# Mutating a nanobody against 5-formyltetrahydrofolate cyclo-ligase

Our target was 5-formyltetrahydrofolate cyclo-ligase from Rhodospirillales.

Target sequence: MTADKDSLRSHLRMDRRRAHHFWGGKAALQVQDHVLRHLEKSEDRIVAGYWPIGSEMDPRPLMMTLQDRGEHLALPVVTAIEAPLAFRSFTFADDLQPGLCSTQEPLPGQPFVRPTLLLVPLLGFDKRGFRLGQGGGYYDRTLADLRANGAIQAIGLAYAVQQIDKLPDEAHDQKLDAIVTEEGFIKP

Starting nanobody, numbered sequentially rather than by an antibody scheme: QVQLQESGGGLVQAGGSLRLSCAASGSSGTIDIMGWYRQAPGKEREFVAGIVIDGITNYADSVKGRFTISRDNAKNTVYLQMNSLKPEDTAVYYCAVDVIDDSDPEGYDRPEPDYWGQGTQVTVSS

Folding the sequences together gives this model.
């Protein structure tokens, strides 16, 4: 089981990097368009994106468009190893700082906020809405925590090649509410 | 350190053909992706074609059906056969490669190609 996940992660990283090199900038715009076609306008939405690492699907075109429409943005902050992510308010005019896990994070002067929409990076996904991440478990813990305290929509962003027929899943895994690739919007 | 040696550029009339090649040397790891990018004056560099070590290819829409990418894994050499050339194909063409290096696993996940050639000019006259 664990060895299968590690082998799957290696294969998916290779596929994602190949897709990123071939399609990256165009795919990010296509993902933006697919999300916006399925996302109702909301003045009360707080959108937590992410600052992409490596070959992750780039959410920043989408985030910038949402900011330009007047929606509130946030970025994740690692507060402790193996803890749920926290989120700080963010605008594209703000500076960022290196975080605990080689991430880019808002400066400490930015207030903590509770997102209502979470954009989720991933290595792999299936049509059931399960995702495979880097193995740290941060988004599963974060979704469990956020869902225990209110409604939250979780949208995974990926390249189409990252789809698997059936991912290995565990009892604590959290499903995504949707997955968006350059090819379209997938509702599990 | 990977060194890339491009060749085959030049001046050609519209409708003509050119064949580019790029030999890679000095790699301590497996060259997984080999590809071609191009940059016209005043424009951003754009993807043209790529080929992975197992033979899977991809092409930009603007060149599909006219350009063919291939590679010789024994020589670590990638080729771009460019047919039915148009003035819009005029650009500097760059070879780029990605390497799988077990000693730097995070490097494999980088968003940009690992190594770039110096470029070769292709000019298509009308």
């Amino acid at each position: 089981m664990t060895a299968d996940k590690d082998s799957l992660r290696s294969h998916l990283r290779m596929d994602r990097r190949r897709a990123h090199h071939f399609w990256g900038g165009k795919a990010a715009l296509q993902v933006q368009d697919h999300v916006l076609r399925h996302l109702e306008k909301s003045e009360d939405r707080i959108v937590a994106g992410y600052w992409p690492i490596g070959s992750e699907m780039d959410p920043r075109p989408l985030m910038m468009t949402l900011q330009d429409r007047g929606e509130h943005l946030a970025l994740p902050v690692v507060t402790a190893i193996e803890a749920p992510l926290a989120f700080r308010s963010f605008t594209f005019a703000d500076d960022l700082q290196p975080g605990l896990c080689s991430t880019q994070e808002p400066l400490p002067g930015q207030p903590f906020v509770r997102p209502t929409l979470l954009l989720v990076p991933l290595l792999g996904f299936d049509k059931r809405g399960f995702r495979l991440g880097q193995g740290g478990g941060y988004y599963d813990r974060t979704l469990a925590d956020l869902r225990a305290n209110g409604a939250i929509q979780a949208i995974g962003l990926a390249y189409a090649v990252q789809q698997i027929d059936k991912l290995p899943d565990e009892a604590h895994d959290q499903k995504l509410d949707a997955i968006v690739t350059e090819e379209g919007f997938i509702k599990p | 350190q990977v060194q890339l040696q491009e060749s085959g550029g030049g001046l050609v009339q519209a409708g003509g053909s050119l064949r580019l090649s790029c030999a890679a040397s000095g790699s301590s790891g497996t060259i997984d992706i080999m590809g071609w990018y191009r940059q016209a004056p005043g424009k951003e560099r754009e993807f043209v074609a790529g080929i992975v070590i197992d033979g899977i290819t991809n092409y930009a829409d603007s060149v599909k059906g006219r350009f063919t990418i291939s590679r010789d894994n024994a020589k670590n050499t990638v080729y771009l056969q460019m047919n039915s050339l148009k003035p819009e194909d005029t650009a500097v063409y760059y070879c780029a490669v990605d390497v799988i290096d077990d000693s730097d696993p995070e490097g494999y996940d980088r968003p940009e190609p690992d190594y770039w050639g110096q470029g070769t000019q292709v000019t298509v006259s009308s």

Every structure and effect on binding here was computed rather than measured, so take each as a plausible guess.

## D98H

D98H deserves a look, because it sharply impaired predicted binding. In the starting design, Asp98 of the binder's CDR3 loop lay against target Arg17, formed a salt bridge with it and hydrogen-bonded to target His21. With histidine there, the nanobody could not be placed reliably. Perhaps the bulkier ring could not reproduce aspartate's fit between those helix residues. The starting design remained the current lead.

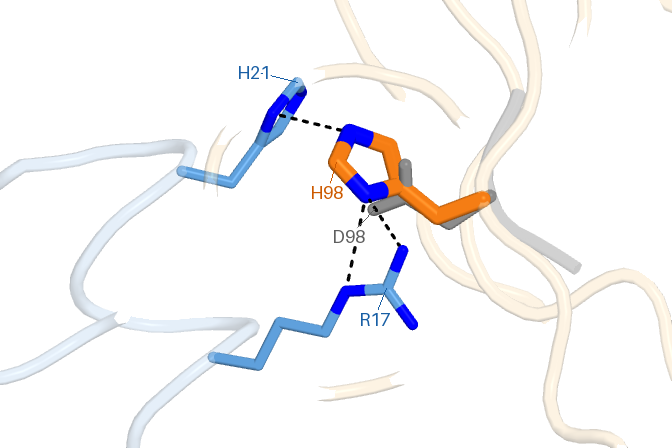
D98H beside target Arg17 and His21, with the old side chain in gray, the new one in orange and target residues in blue. Each close-up shows one of several predicted models, with close polar atoms joined by dashes; the text goes by what most predictions agree on, which may be fewer bonds.

## Y108R and P111L

Y108R with P111L versus the current lead: the predicted advantage went heavily to the lead. In CDR3, Tyr108 had made a backbone hydrogen bond to target Arg17, and Pro111 had rested on target Gly54. The candidate had no dependable bound structure. Arginine may have been unwelcome near an arginine-rich helix, or leucine too large beside the Gly54 loop.

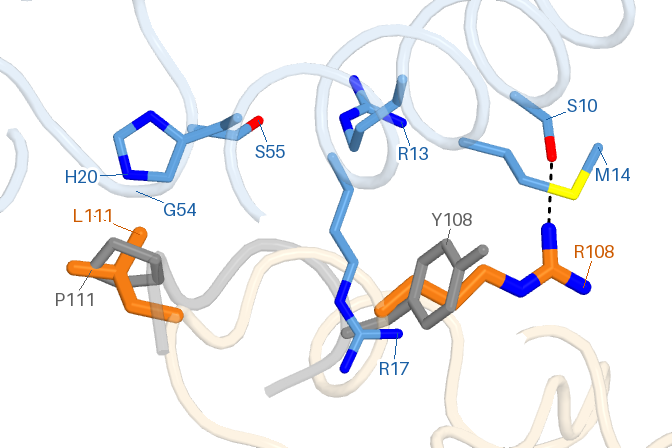
Y108R and P111L, with target residues including Arg13, Arg17 and Gly54.

## Y108S and R110G

The binder next received Y108S and R110G, and the predicted outcome was essentially no change. Ser108 kept the hydrogen bond to target Arg17, and Gly110 kept the one Arg110 had made to target His21. Both bonds used the binder's backbone, which probably explains why such large side chains were dispensable. Neither mutation was kept.

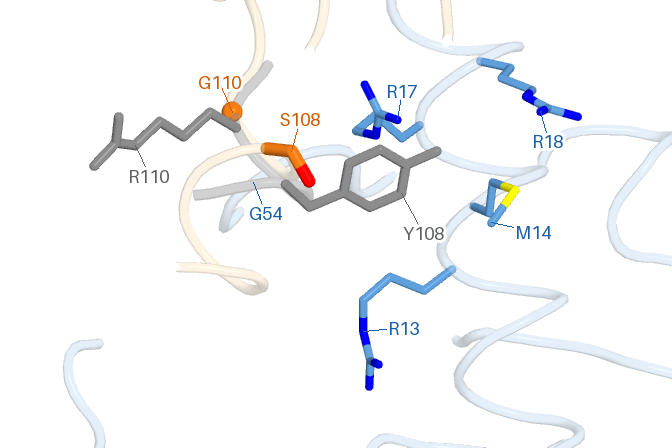
Y108S and R110G, with target residues including Met14, Arg17 and Arg18.

## P111R and D114A

P111R with D114A merits attention, because it weakened modelled binding. The pair replaced the proline against target Gly54 and removed the CDR3 carboxylate that had formed a salt bridge with target Arg17. No trustworthy complex emerged, so added bulk, added positive charge and the missing bridge all remained possible causes. The current lead stood.

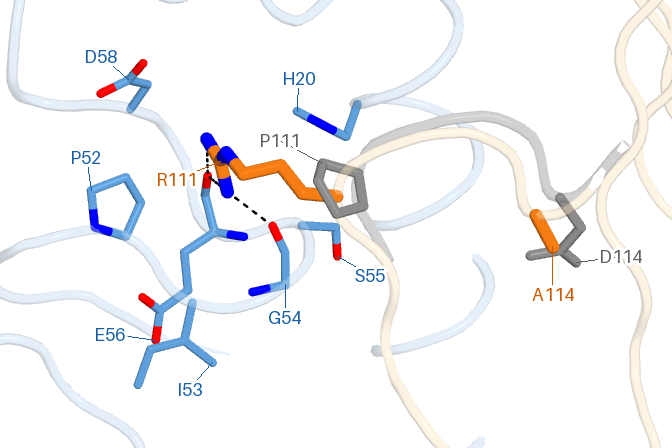
P111R and D114A, with target residues including His20, Gly54 and Glu56.

## Y108R and D109W

Set against the current lead, Y108R with D109W came out far behind in predicted binding. Next to Tyr108 and its backbone bond, the binder's Asp109 had formed a salt bridge with target Arg16, touched Gly54, and hydrogen-bonded to Ser55 through both backbone and side chain. Tryptophan offers no negative charge and needs much more room. That was a plausible cause, but the candidate's placement was uncertain and Y108R may have contributed.

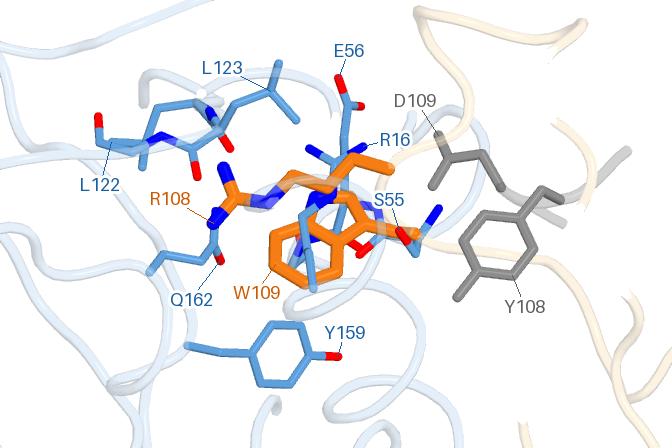
Y108R and D109W laid onto the earlier design's pose, with target residues including Arg16, Ser55 and Glu56.

## Y108N and R110S

Then came Y108N and R110S, and the computed result was an improvement. Asn108 and Ser110 made the same backbone bonds to target Arg17 and His21 as their predecessors, so the contacts did not explain the gain. Nor did shedding bulk and positive charge alone, since serine and glycine had only tied. This candidate became the current lead.

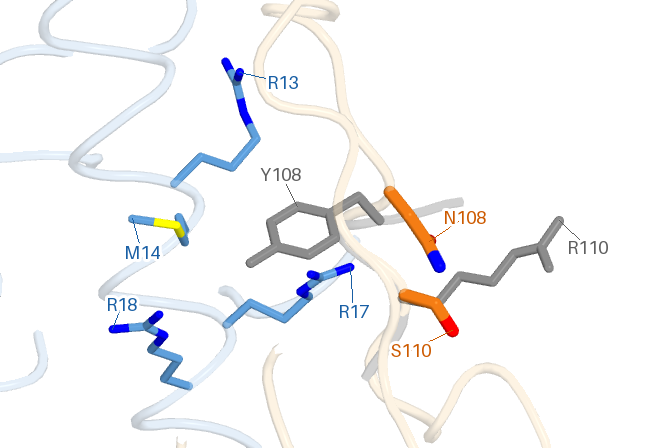
Y108N and R110S, with target Arg13, Met14, Arg17 and Arg18.

## G107T

G107T is worth a pause, because it improved predicted binding. Gly107 in CDR3 had made no consistent contact with the target, and threonine only grazed target Arg17. Threonine allows fewer backbone conformations than glycine, so it may have steadied the loop, though that is an inference. The mutation was carried forward.

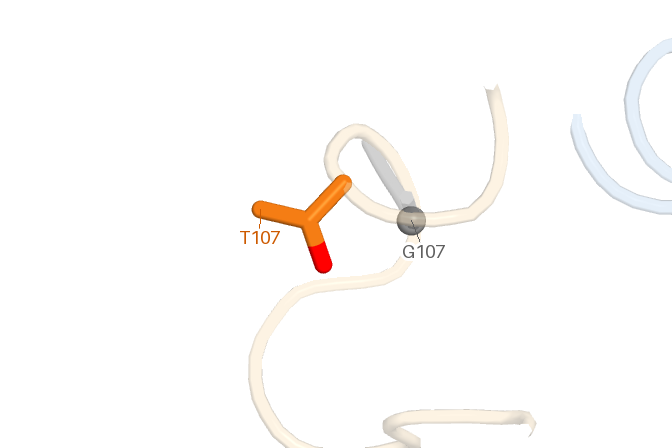
G107T, with no target residue near enough to be drawn.

## D98I and V99A

D98I with V99A versus the current lead: the prediction favored the lead by a wide margin. In that lead, Asp98 lay against target Arg17, now without a salt bridge, and hydrogen-bonded to target His21, while the backbone of binder Val99 bonded to Arg17. The candidate found no convincing placement. Isoleucine's side chain cannot hydrogen-bond, which may have mattered, although trimming Val99 could also have unsettled CDR3.

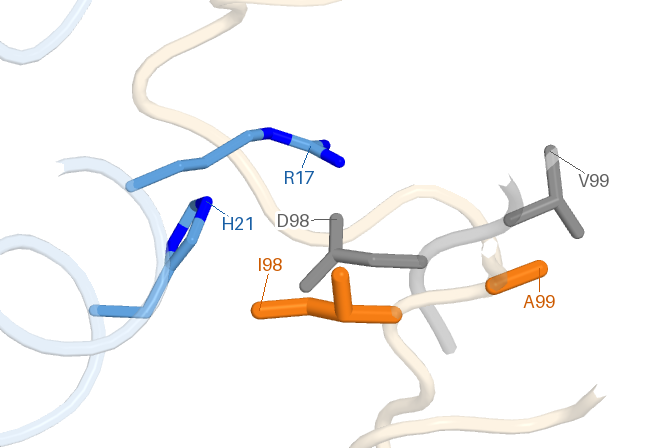
D98I and V99A, with target Arg17 and His21.

## D98T and D114E

Another candidate carried D98T and D114E, and expected binding stayed about the same. Thr98 nestled against target Arg17 and His21 and preserved the hydrogen bond to His21, while Glu114 preserved the salt bridge to Arg17. Elsewhere, binder Asp32 gained a bridge to Arg17 and Pro113 settled against His21, but binder Asn58 lost a hydrogen bond to the backbone of target Phe22.

At least alongside Glu114, position 98 seemed to need a small hydrogen-bonding group more than a charge. The current lead was retained.

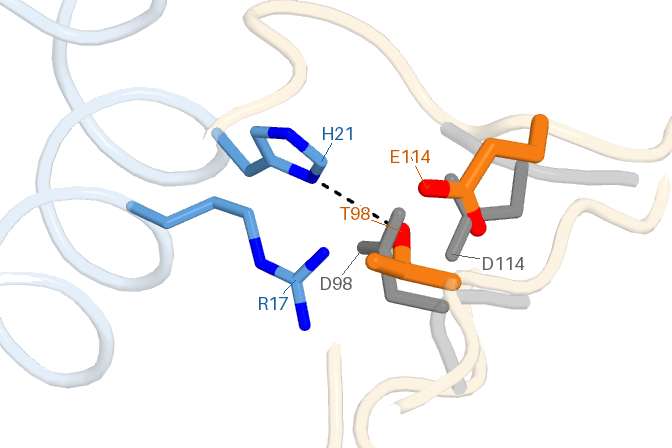
D98T and D114E, with target Arg17 and His21.

## V99I

V99I is instructive, because it hardly moved predicted binding. Valine and isoleucine both bonded to target Arg17 through the CDR3 backbone, and an extra carbon on a similarly branched side chain apparently mattered little. Valine stayed.

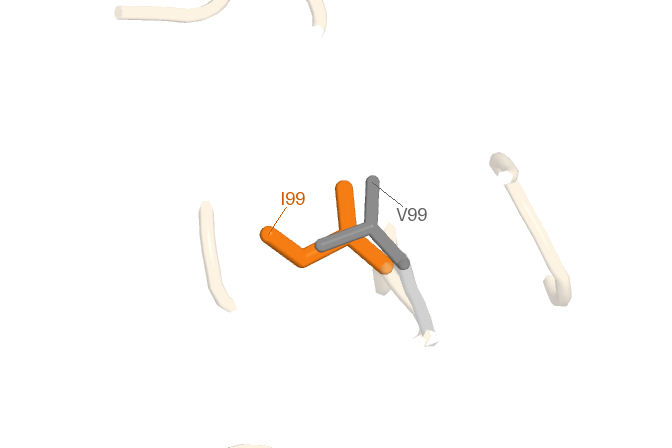
V99I, with no target residue close enough to appear.

## P111Y and E112I

Compared with the current lead, P111Y with E112I was at a large predicted disadvantage. Pro111 had sat against target Gly54 with its backbone bonded to target His21, which binder Glu112 only brushed. The rejected candidate gave no reliable pose. This was another large residue at 111 in a losing pair, suggesting limited room, though exchanging an acid for a hydrophobic residue at 112 could also have hurt.

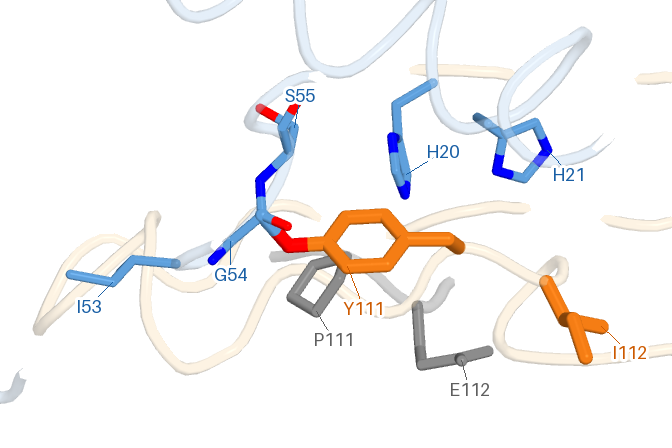
P111Y and E112I, with target residues including His20, His21 and Gly54.

## P105A and E106Y

CDR3 was then given P105A and E106Y, and the modelled outcome was a decline. Alanine lost proline's faint contact with target Arg13, while tyrosine just reached target Ser10 and Arg13, where glutamate had had no steady partner. Farther away, binder Phe47 lost its packing against target Phe22, and binder Val99 lost its backbone bond to Arg17. A change at the edge may thus have shifted the center of the interface. Both mutations were dropped.

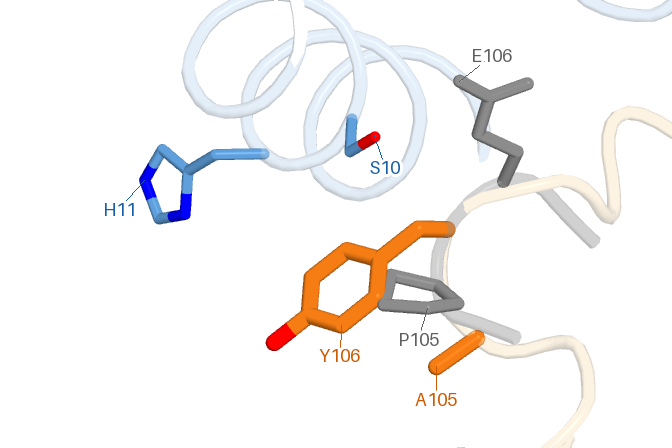
P105A and E106Y, with the old binder laid onto the new pose beside target Ser10 and His11.

## G50Y

G50Y versus the current lead: predicted binding strongly favored the lead. Gly50, in CDR2, had lightly touched target Phe22, the ring that binder Ile33, Phe47 and Asn58 had gathered around from the start. The tyrosine candidate could not be positioned with confidence. Glycine probably left space for Phe22 that a tyrosine would have filled.

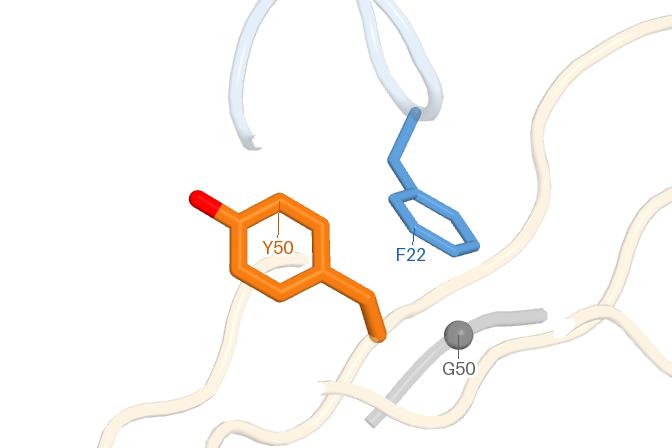
G50Y, with target Phe22.

## S110L and P113V

The next change was S110L with P113V, and computed binding fell steeply. In CDR3, Ser110 had bonded to target His21 through its backbone, and Pro113 had skimmed the same residue. No credible complex showed what replaced those contacts. Size alone at 110 seemed an unlikely cause, since arginine had fitted there. Leucine's hydrophobicity or the loss of proline's rigidity may have been responsible, and the pair was set aside.

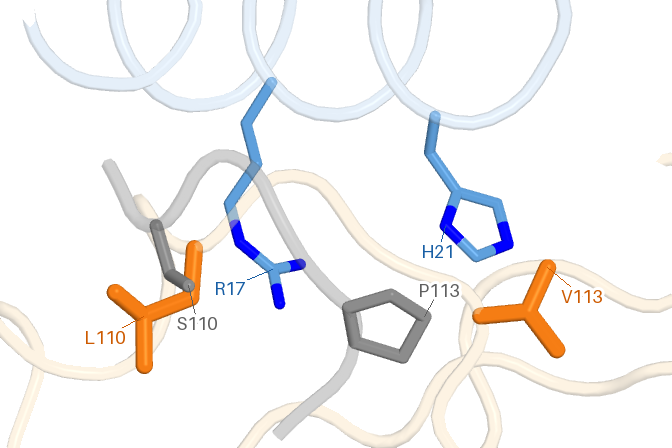
S110L and P113V, with target Arg17 and His21.

## G29L and P111A

G29L with P111A repays a look, because it strengthened predicted binding. Position 29, in CDR1, had no lasting target contact before or after. Ala111 kept proline's backbone bond to target His21 and its fit against Gly54. Meanwhile, binder Asp32 gained a salt bridge with target Arg17, and binder Asp109 lost its packing against Gly54. Alanine was consistent with a tight space at 111, but neither mutation could be credited alone. Both entered the current lead.

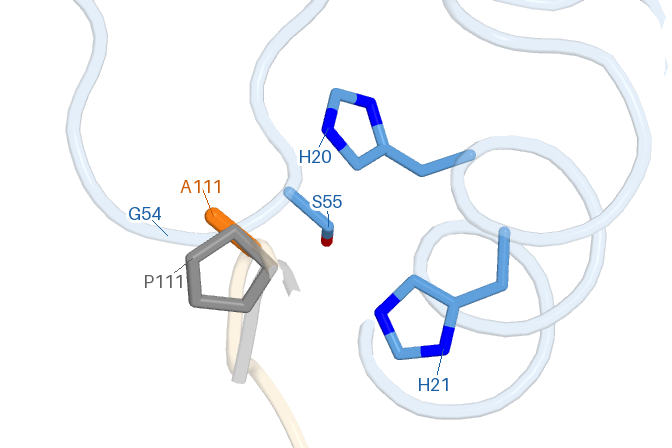
P111A, with target His20, His21, Gly54 and Ser55.

## G29L, G107T, Y108N, R110S and P111A together

That candidate was the best overall. Its predicted binding was far better than the starting design's, with moderate confidence in the modelled interface.

Final sequence: QVQLQESGGGLVQAGGSLRLSCAASGSSLTIDIMGWYRQAPGKEREFVAGIVIDGITNYADSVKGRFTISRDNAKNTVYLQMNSLKPEDTAVYYCAVDVIDDSDPETNDSAEPDYWGQGTQVTVSS

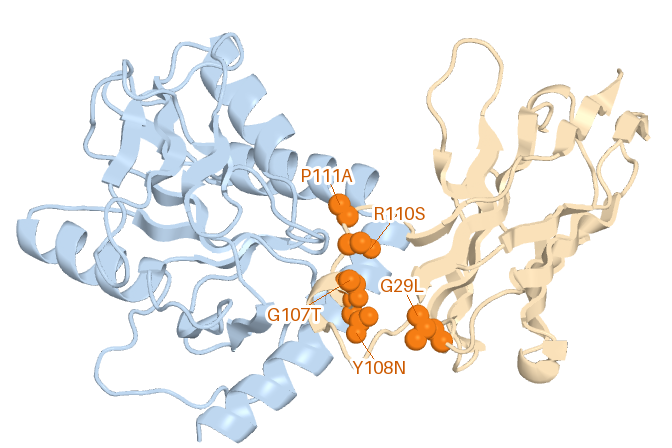
The whole final complex, with the target in pale blue, the binder in pale orange and side chains that differ from the start as orange spheres.

So what did this target want? The predictions favored acidic side chains facing its basic helical surface: binder Asp32 with target Arg17 and Arg18, Asp61 with Lys26, Asp114 with Arg17, and Asp109 with Arg16 as well as loop residue Ser55. They also favored close, largely hydrophobic packing, with binder Ile33, Phe47, Val52 and Asn58 around target Phe22, and binder Ile100 against target Met14. Most of these positions were never mutated, so their roles rested on modelled contacts alone.

In CDR3, the predictions favored a small hydrogen-bonding side chain at 98 and a backbone that reached target Arg17 from 99 and 108, and His21 from 110 and 111. Threonine did well at 107, as did the compact polar pair Asn108 and Ser110, and alanine or proline suited 111.

They argued most directly against histidine at 98 and tyrosine at 50. From paired mutations only, they also cautioned against bulk at 111, arginine at 108, hydrophobic replacements at 98, 109, 110 or 112, and giving up Pro105, Pro113 or the acid at 114.